# Reading mutations in a nanobody against an RNA-binding protein

A lone methionine sits on a strand of the target, an RNA-binding protein from Pseudomonadota, at a site otherwise built from loops and glutamate-rich helices. The binder is a nanobody of 116 residues. Every structure and outcome here is computed, not measured.

Target sequence: MDVKQQQKLKAQAHSLKPVVLMGEKGLTENVILEIDLALASHQLIKVKVGRLPKEEKQQIASEITQATRSELVQIIGNILVLYRRNPNKEKI

Starting binder: QLQLVESGGGLVQAGGSMRLSCAASGSVAYFTFGWHRQAPGKQRELVAAIKGDGTYYDDSVKGRFTISRDNTKNTVYLQMNSLKVEDTAVYYCARLRVLLGRPTYWGQGTQVTVSS

Predicted complex (target, then binder):
Amino acid sequence: MDVKQQQKLKAQAHSLKPVVLMGEKGLTENVILEIDLALASHQLIKVKVGRLPKEEKQQIASEITQATRSELVQIIGNILVLYRRNPNKEKI
Amino acid sequence: QLQLVESGGGLVQAGGSMRLSCAASGSVAYFTFGWHRQAPGKQRELVAAIKGDGTYYDDSVKGRFTISRDNTKNTVYLQMNSLKVEDTAVYYCARLRVLLGRPTYWGQGTQVTVSS
């Protein structure tokens, strides 16, 4: 993802609300499934994660993006912003 | 980088008990952790795993071993009861990926030797 695309996605994500919450059970197969379905529907989503050190949030983001074949747009506090193009949906 | 340090191994008589500890340099919450073992001449095998929604045990240790964790101490435990000579192995703590269960970080291992 190039810098210009990333900046456009950050701007588009600003008004979004989280659609997936990673609860106290942490990173589970069910959380991955929820994220995959949300990415298929919306292409650009916010995932709320628990309070964790920055390095661990980065590790969670890496596992999620590998498992869902998505890209990390940014991390803001306890929110992950994720993007995955769905060719059957309108470009954003 | 996550660091994992196992401790608590040693020599124990068959029928005895032992608790292994895995001290992590980061959180043990939110991620999947496992204990693997490698007996002489054998492949390393997953023995037990703990994640937020459950536990897994290999059939060879069910009812005898219990995996647990203390999130405040960033530590994962393996309680081993009714030990058998066949449980003799080097035991490794690992953090596992959520989907494939493949380890991403390993400890250095701790030797458990069960004598008859």

Numbering runs sequentially along each chain, not by an antibody scheme. The starting binder reaches the target through its three variable loops, using Ser27, Tyr30 and Phe31 in CDR1, Asp53 in CDR2, and Arg95, Val98 and Leu99 in CDR3. Each trial mutates the best design so far, called the parent, and is compared with it.

## Trial 1: A29R/F33Y

Consider A29R/F33Y. Does it raise, lower or preserve binding?

Prediction: It raises binding, and both mutations are kept.

In CDR1, Ala29 has no steady contact, whereas Arg29 brushes the target's Glu24, Lys25 and Gly26. Binder Tyr30 stops resting on that glutamate, and position 33 has no steady contact before or after. A positive charge near target Glu24 may help, but neither mutation is tested alone.

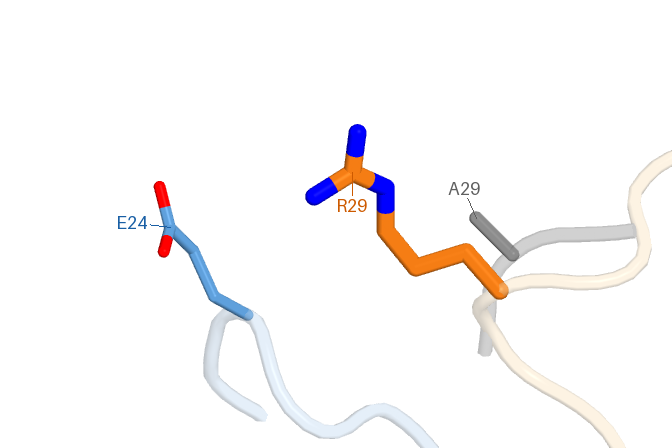
A29R beside target Glu24, with the old side chain gray, the new one orange and the target blue. Here and below, any dashes link polar atoms that lie close in one sampled model; the text follows the consensus of the predictions, so the two can differ.

## Trial 2: F31T

Should we expect F31T to boost binding?

Prediction: No, expect a steep decline.

The parent's Phe31 lies against Glu56 and Ile60 on a target helix. With threonine, the binder cannot be placed reliably. The small polar side chain probably cannot cover the surface that the ring does.

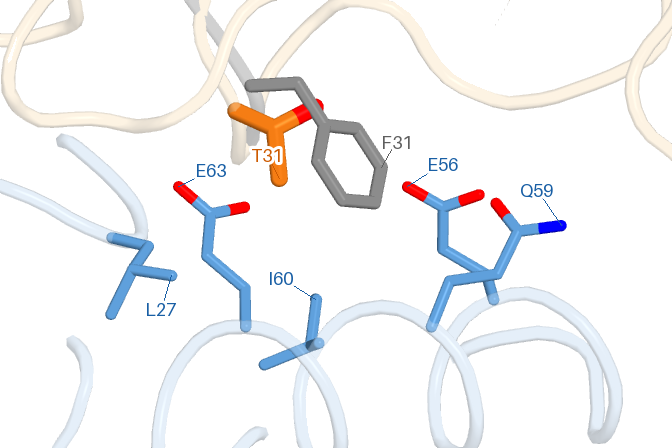
F31T with target Glu56, Gln59, Ile60 and Glu63.

## Trial 3: G26Y/R29V

Is binding impaired by G26Y/R29V?

Prediction: Yes, severely.

Binder Gly26 only grazes target Glu56, while Tyr26 lies against it and Glu55, hydrogen-bonding to the latter. Val29 still skims the target's Glu24 and Lys25 but lacks arginine's charge. The added contacts do not explain the decline; losing that charge or glycine's flexibility might.

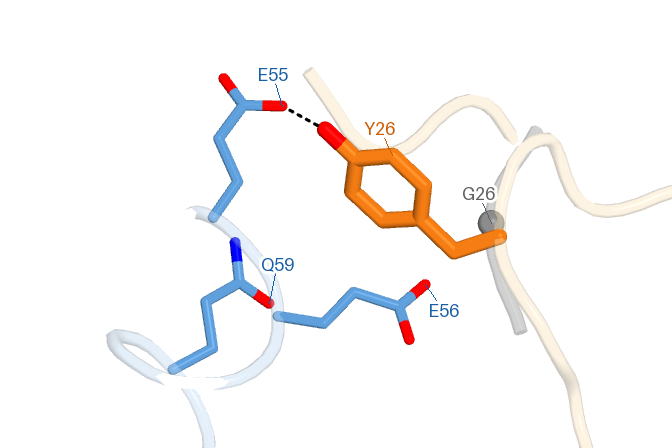
G26Y with target Glu55, Glu56 and Gln59.

## Trial 4: G26S/F31N

Does G26S/F31N disrupt association with the target?

Prediction: Yes, association is badly disrupted.

In the parent, binder Gly26 grazes target Glu56 and Phe31 covers target Glu56 and Ile60. The variant has no dependable bound arrangement. Losing the ring is a plausible cause, as with F31T, though Ser26 may contribute.

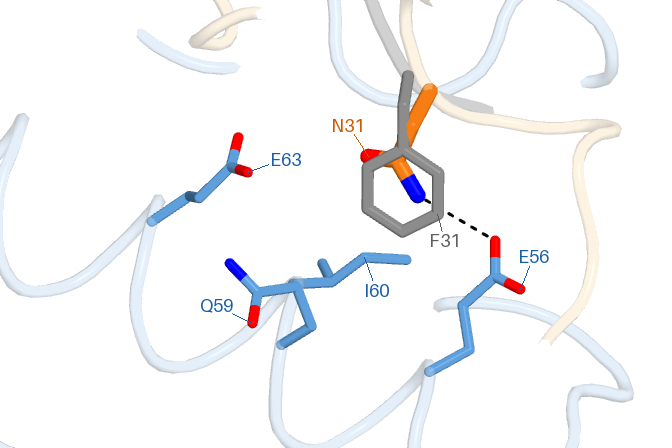
F31N with target Glu56, Gln59, Ile60 and Glu63.

## Trial 5: D53E/L96Y

Is it true that D53E/L96Y would leave binding unaffected?

Prediction: No, binding would drop sharply.

The parent's Asp53 rests against target Lys25, and its Leu96 just reaches target Glu63. Both replacements are larger and might crowd their loops, but the variant's placement is too uncertain to tell.

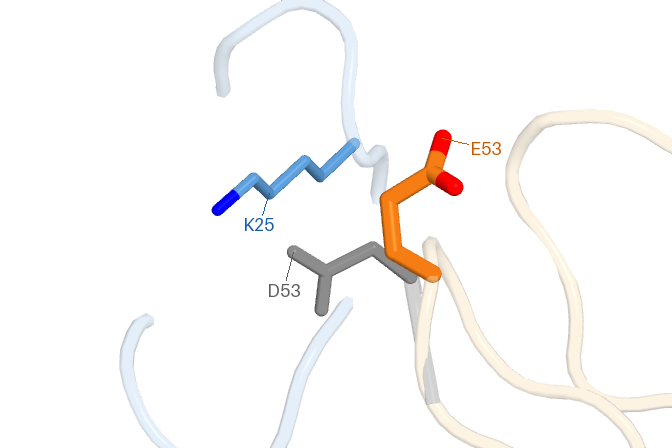
D53E near target Lys25, with the variant overlaid on the parent's pose.

## Trial 6: Y30S/L99K

True or false: would Y30S/L99K boost affinity?

Prediction: False; affinity goes far down.

Binder Tyr30 nestles against the target's Met22, Gly26 and Leu52 and shares a backbone hydrogen bond with its Leu27. Binder Leu99 leans on target Glu29. No convincing complex emerges for the variant, perhaps because it gives up nonpolar surface in two loops at once.

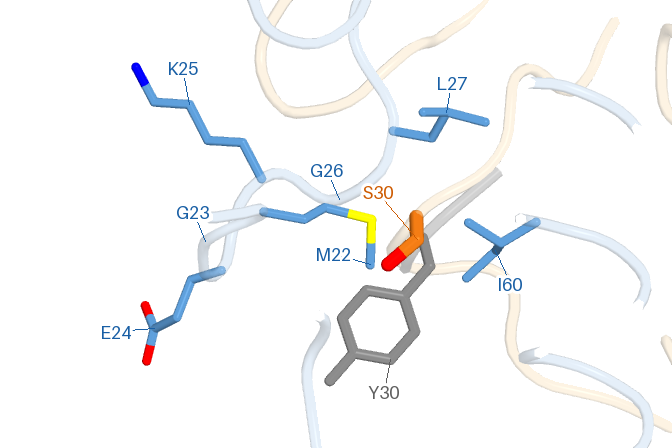
Y30S overlaid on the parent's pose, with target Met22 through Leu27 and Ile60.

## Trial 7: L96N/L99I

Consider L96N/L99I. Does binding rise, fall or hold?

Prediction: It falls a long way.

In the parent's CDR3, Leu96 skims target Glu63 and Leu99 meets target Glu29. The variant cannot be positioned with confidence. Asparagine adds polarity and isoleucine branches closer to the backbone, so either could unsettle the loop.

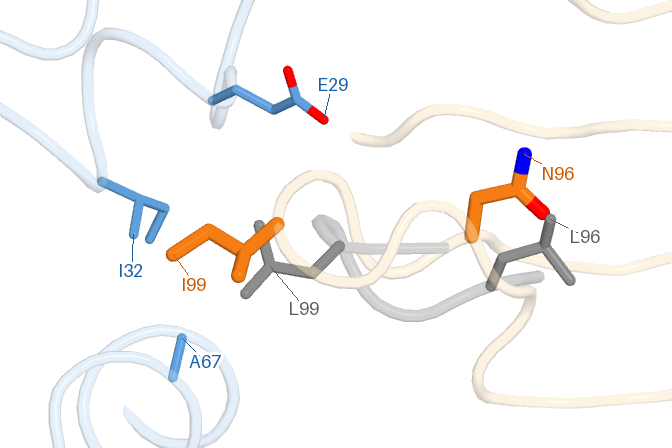
L96N/L99I with target Glu29, Ile32 and Ala67.

## Trial 8: L100S

Should we expect L100S to boost binding?

Prediction: Yes, a boost is likely, and the mutation joins the parent.

Neither leucine nor serine at this CDR3 position touches the target steadily, but nearby binder Arg97 now settles against target Glu63. The benefit seems indirect: a small polar residue may let the loop sit more favorably.

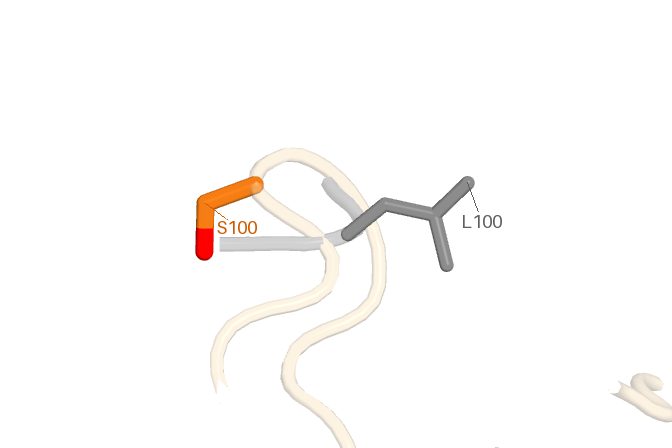
L100S, with no target residue near enough to draw.

## Trial 9: G52P/L96T

Is binding impaired by G52P/L96T?

Prediction: Yes, greatly.

In CDR2, Gly52 lightly touches the target's Lys25 and Thr28, and proline also grazes its Leu27. Binder position 96 has no steady contact in either design. Elsewhere, binder Lys51 loses its salt bridge to target Glu29, Arg97 leaves target Glu63, and Phe31 shifts from target Glu56 to Gln59. Rigid proline may displace the binder, although Thr96 could share the blame.

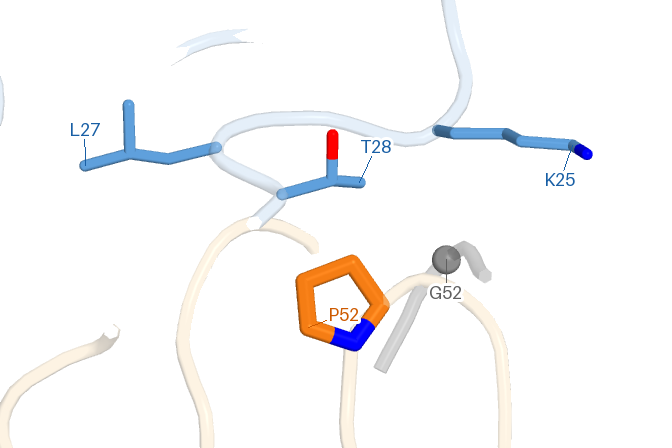
G52P with target Lys25, Leu27 and Thr28.

## Trial 10: R29L/G52Q

Does R29L/G52Q disrupt association with the target?

Prediction: Yes, strongly.

Binder Gln52 presses on target Lys25, which glycine only brushes, while Leu29 loses arginine's light hold on the same target loop. Hydrogen bonds disappear from binder Ser27 to target Glu56 and from binder Tyr30 to target Leu27, and binder Asp53 leaves target Thr28. One closer contact apparently comes at the expense of the wider fit.

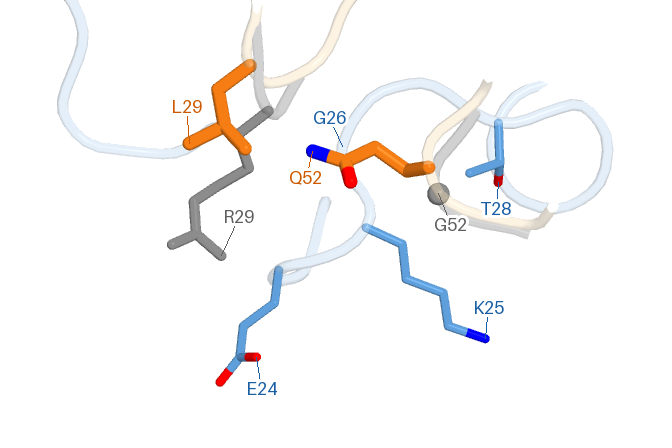
R29L/G52Q with target Glu24, Lys25, Gly26 and Thr28.

## Trial 11: R97L/G101L

Is it true that R97L/G101L would leave binding unaffected?

Prediction: No, binding would rise, and both mutations are carried forward.

In CDR3, Leu97 lies against target Glu63 as arginine does, but gives up a hydrogen bond to target Gln66. Binder position 101 has no steady contact either way, and Val98 loses touch with target Glu29. These contacts do not explain the gain, and neither mutation can be credited alone.

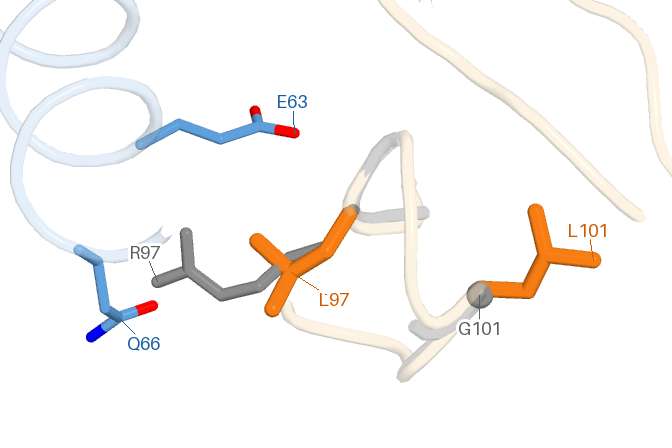
R97L/G101L with target Glu63 and Gln66.

## Trial 12: G52K

True or false: would G52K boost affinity?

Prediction: False; affinity drops steeply.

Binder Gly52 sits lightly against the target's Lys25 and Thr28, and with lysine there is no trustworthy placement. This single mutation suggests that the position has little room, or needs a backbone shape that favors glycine.

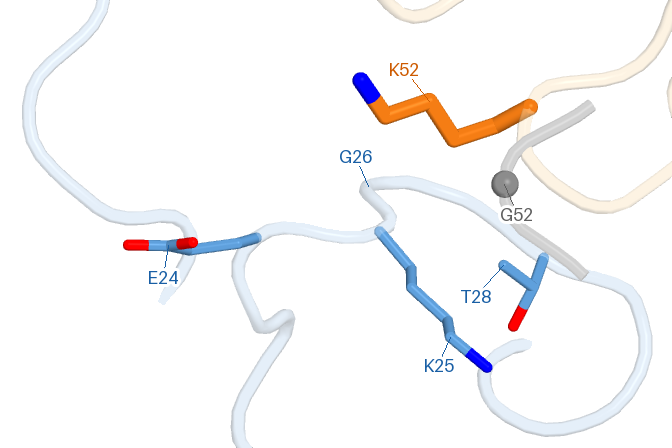
G52K with target Glu24, Lys25, Gly26 and Thr28.

## Trial 13: Y30F/T32W

Consider Y30F/T32W. Does it raise, lower or preserve binding?

Prediction: It lowers binding greatly.

The parent's Tyr30 fits against target Met22, Gly26 and Leu52, while its Thr32 just reaches target Leu27. The variant yields no reliable complex. Adding tryptophan's bulk is a bigger change than removing a hydroxyl, but this trial alone cannot separate them.

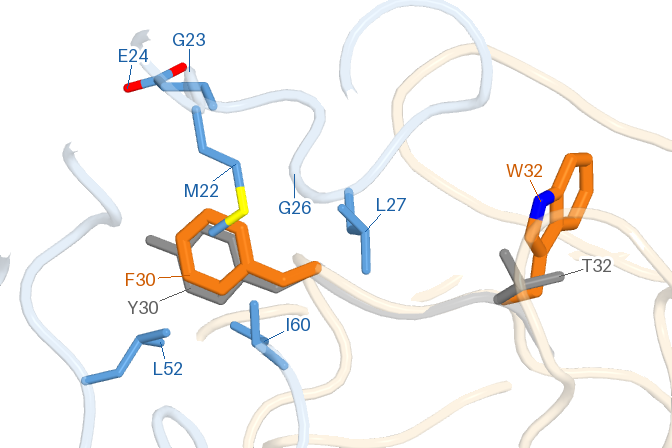
Y30F/T32W with target Met22, Gly26, Leu27 and Leu52.

## Trial 14: F31K/L96K

Should we expect F31K/L96K to boost binding?

Prediction: No, expect a large decline.

Binder Phe31 covers target Glu56 and Ile60, and Leu96 grazes target Glu63. Lysines might seem suited to these glutamates, yet the variant finds no convincing position. Opposite charge probably cannot replace nonpolar packing here.

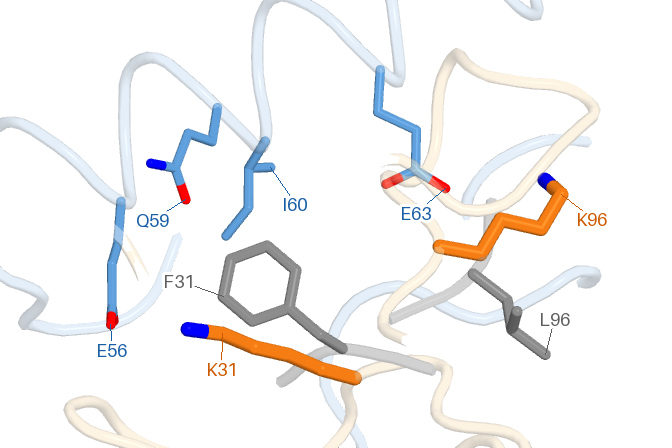
F31K/L96K overlaid on the parent's pose, with target Glu56, Gln59, Ile60 and Glu63.

## Trial 15: G52S

Is binding impaired by G52S?

Prediction: Yes, it is impaired.

Where glycine only skims the target loop, binder Ser52 rests on target Lys25 and hydrogen-bonds to its backbone. The new bond brings no net gain. The loss is milder than with lysine, consistent with a position where even a small side chain has a cost.

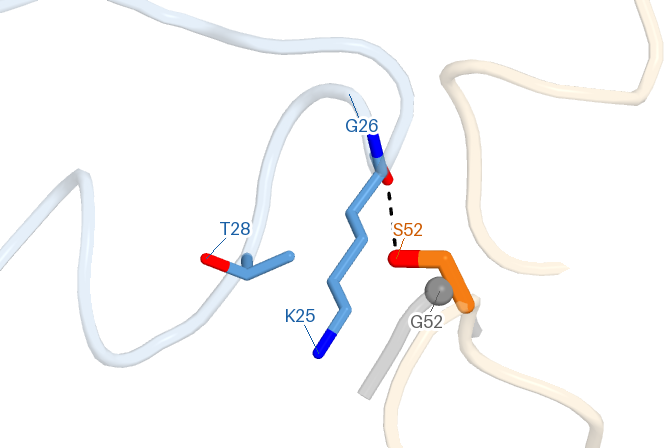
G52S with target Lys25, Gly26 and Thr28.

## Trial 16: S27R/F31Y

Does S27R/F31Y disrupt association with the target?

Prediction: Yes, association is weakened.

Binder Ser27 hydrogen-bonds to target Glu56 through backbone and side chain. Arg27 instead forms a salt bridge there and lies along target Leu52 and Glu56. Binder Tyr31 stays on target Ile60 but trades packing against Glu56 for a hydrogen bond. Keeping a ring may explain why this variant suffers less than the others that replace Phe31.

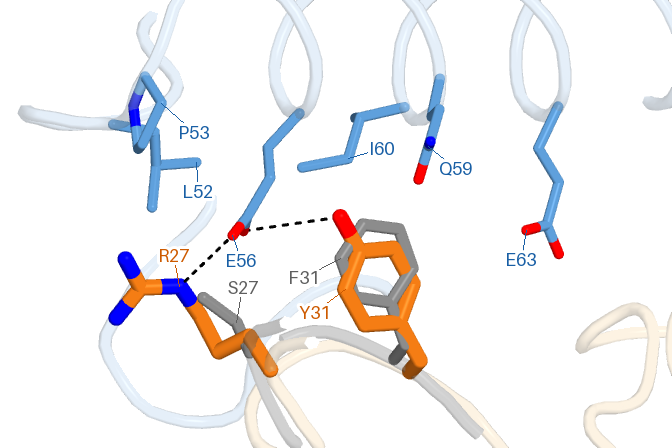
S27R/F31Y with target Leu52, Glu56 and Ile60.

## Trial 17: Y30F

Is it true that Y30F would leave binding unaffected?

Prediction: Yes, essentially unaffected, and the parent keeps tyrosine.

Binder Phe30 retains the contacts with target Met22, Gly26 and Leu52 and the backbone hydrogen bond to target Leu27. The hydroxyl appears dispensable, which points to T32W as the likely problem in Y30F/T32W.

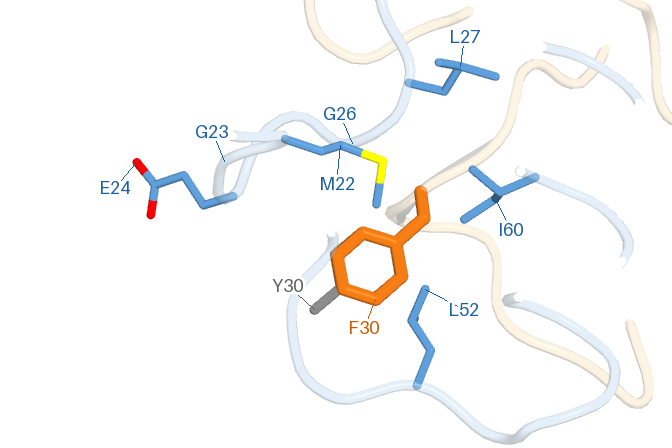
Y30F with target Met22, Gly26, Leu27 and Leu52.

## Trial 18: S27D/D53R

True or false: would S27D/D53R boost affinity?

Prediction: False; affinity falls sharply.

The parent's Ser27 hydrogen-bonds to target Glu56, and its Asp53 rests on target Thr28. The variant has no dependable placement. Repulsion is possible at both sites, with binder Asp27 near target Glu56 and binder Arg53 near target Lys25.

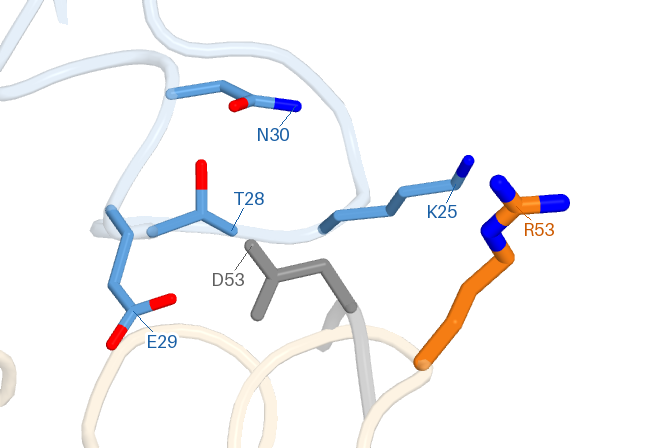
D53R with target Lys25, Thr28, Glu29 and Asn30.

## What this target wants from a binder

The best design comes from trial 11 and carries A29R/F33Y/R97L/L100S/G101L. It is predicted to bind far better than the start, with a confidently modelled interface.

Final binder: QLQLVESGGGLVQAGGSMRLSCAASGSVRYFTYGWHRQAPGKQRELVAAIKGDGTYYDDSVKGRFTISRDNTKNTVYLQMNSLKVEDTAVYYCARLLVLSLRPTYWGQGTQVTVSS

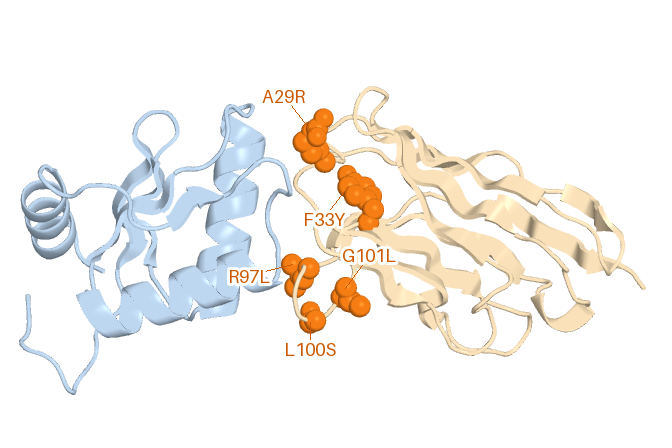
The final complex, with the target pale blue, the binder pale orange and side chains that differ from the start as orange spheres.

The predictions favor two aromatic rings in CDR1: tyrosine or phenylalanine at 30, against the target's Met22, Gly26 and Leu52, and phenylalanine at 31, against its Glu56 and Ile60. Beside them, binder Ser27 hydrogen-bonds to target Glu56, and Arg29 rests on target Glu24 in the final model. In CDR2 they favor glycine at 52, between Lys51, which pairs with target Glu29, and Asp53, which meets target Thr28.

The favored CDR3 presents mostly nonpolar side chains. Leu97 lies on target Glu63, and Leu99 on target Glu29 and Ile32. Val98 covers target Leu27, Thr28 and Ile32 while its backbone hydrogen-bonds to Glu63, and binder Arg95 adds a hydrogen bond to target Gln59. Serine is preferred to leucine at binder position 100, off the contact surface.

The predictions argue against small or charged residues at binder position 31, against replacing Gly52, and probably against bulk at 32. Variants at the binder's Gly26, Asp53, Leu96 and Leu99 also fare poorly, though each is tested only alongside another mutation. An extra hydrogen bond or salt bridge is not enough to improve predicted binding, so judge it by how the rest of the interface holds up.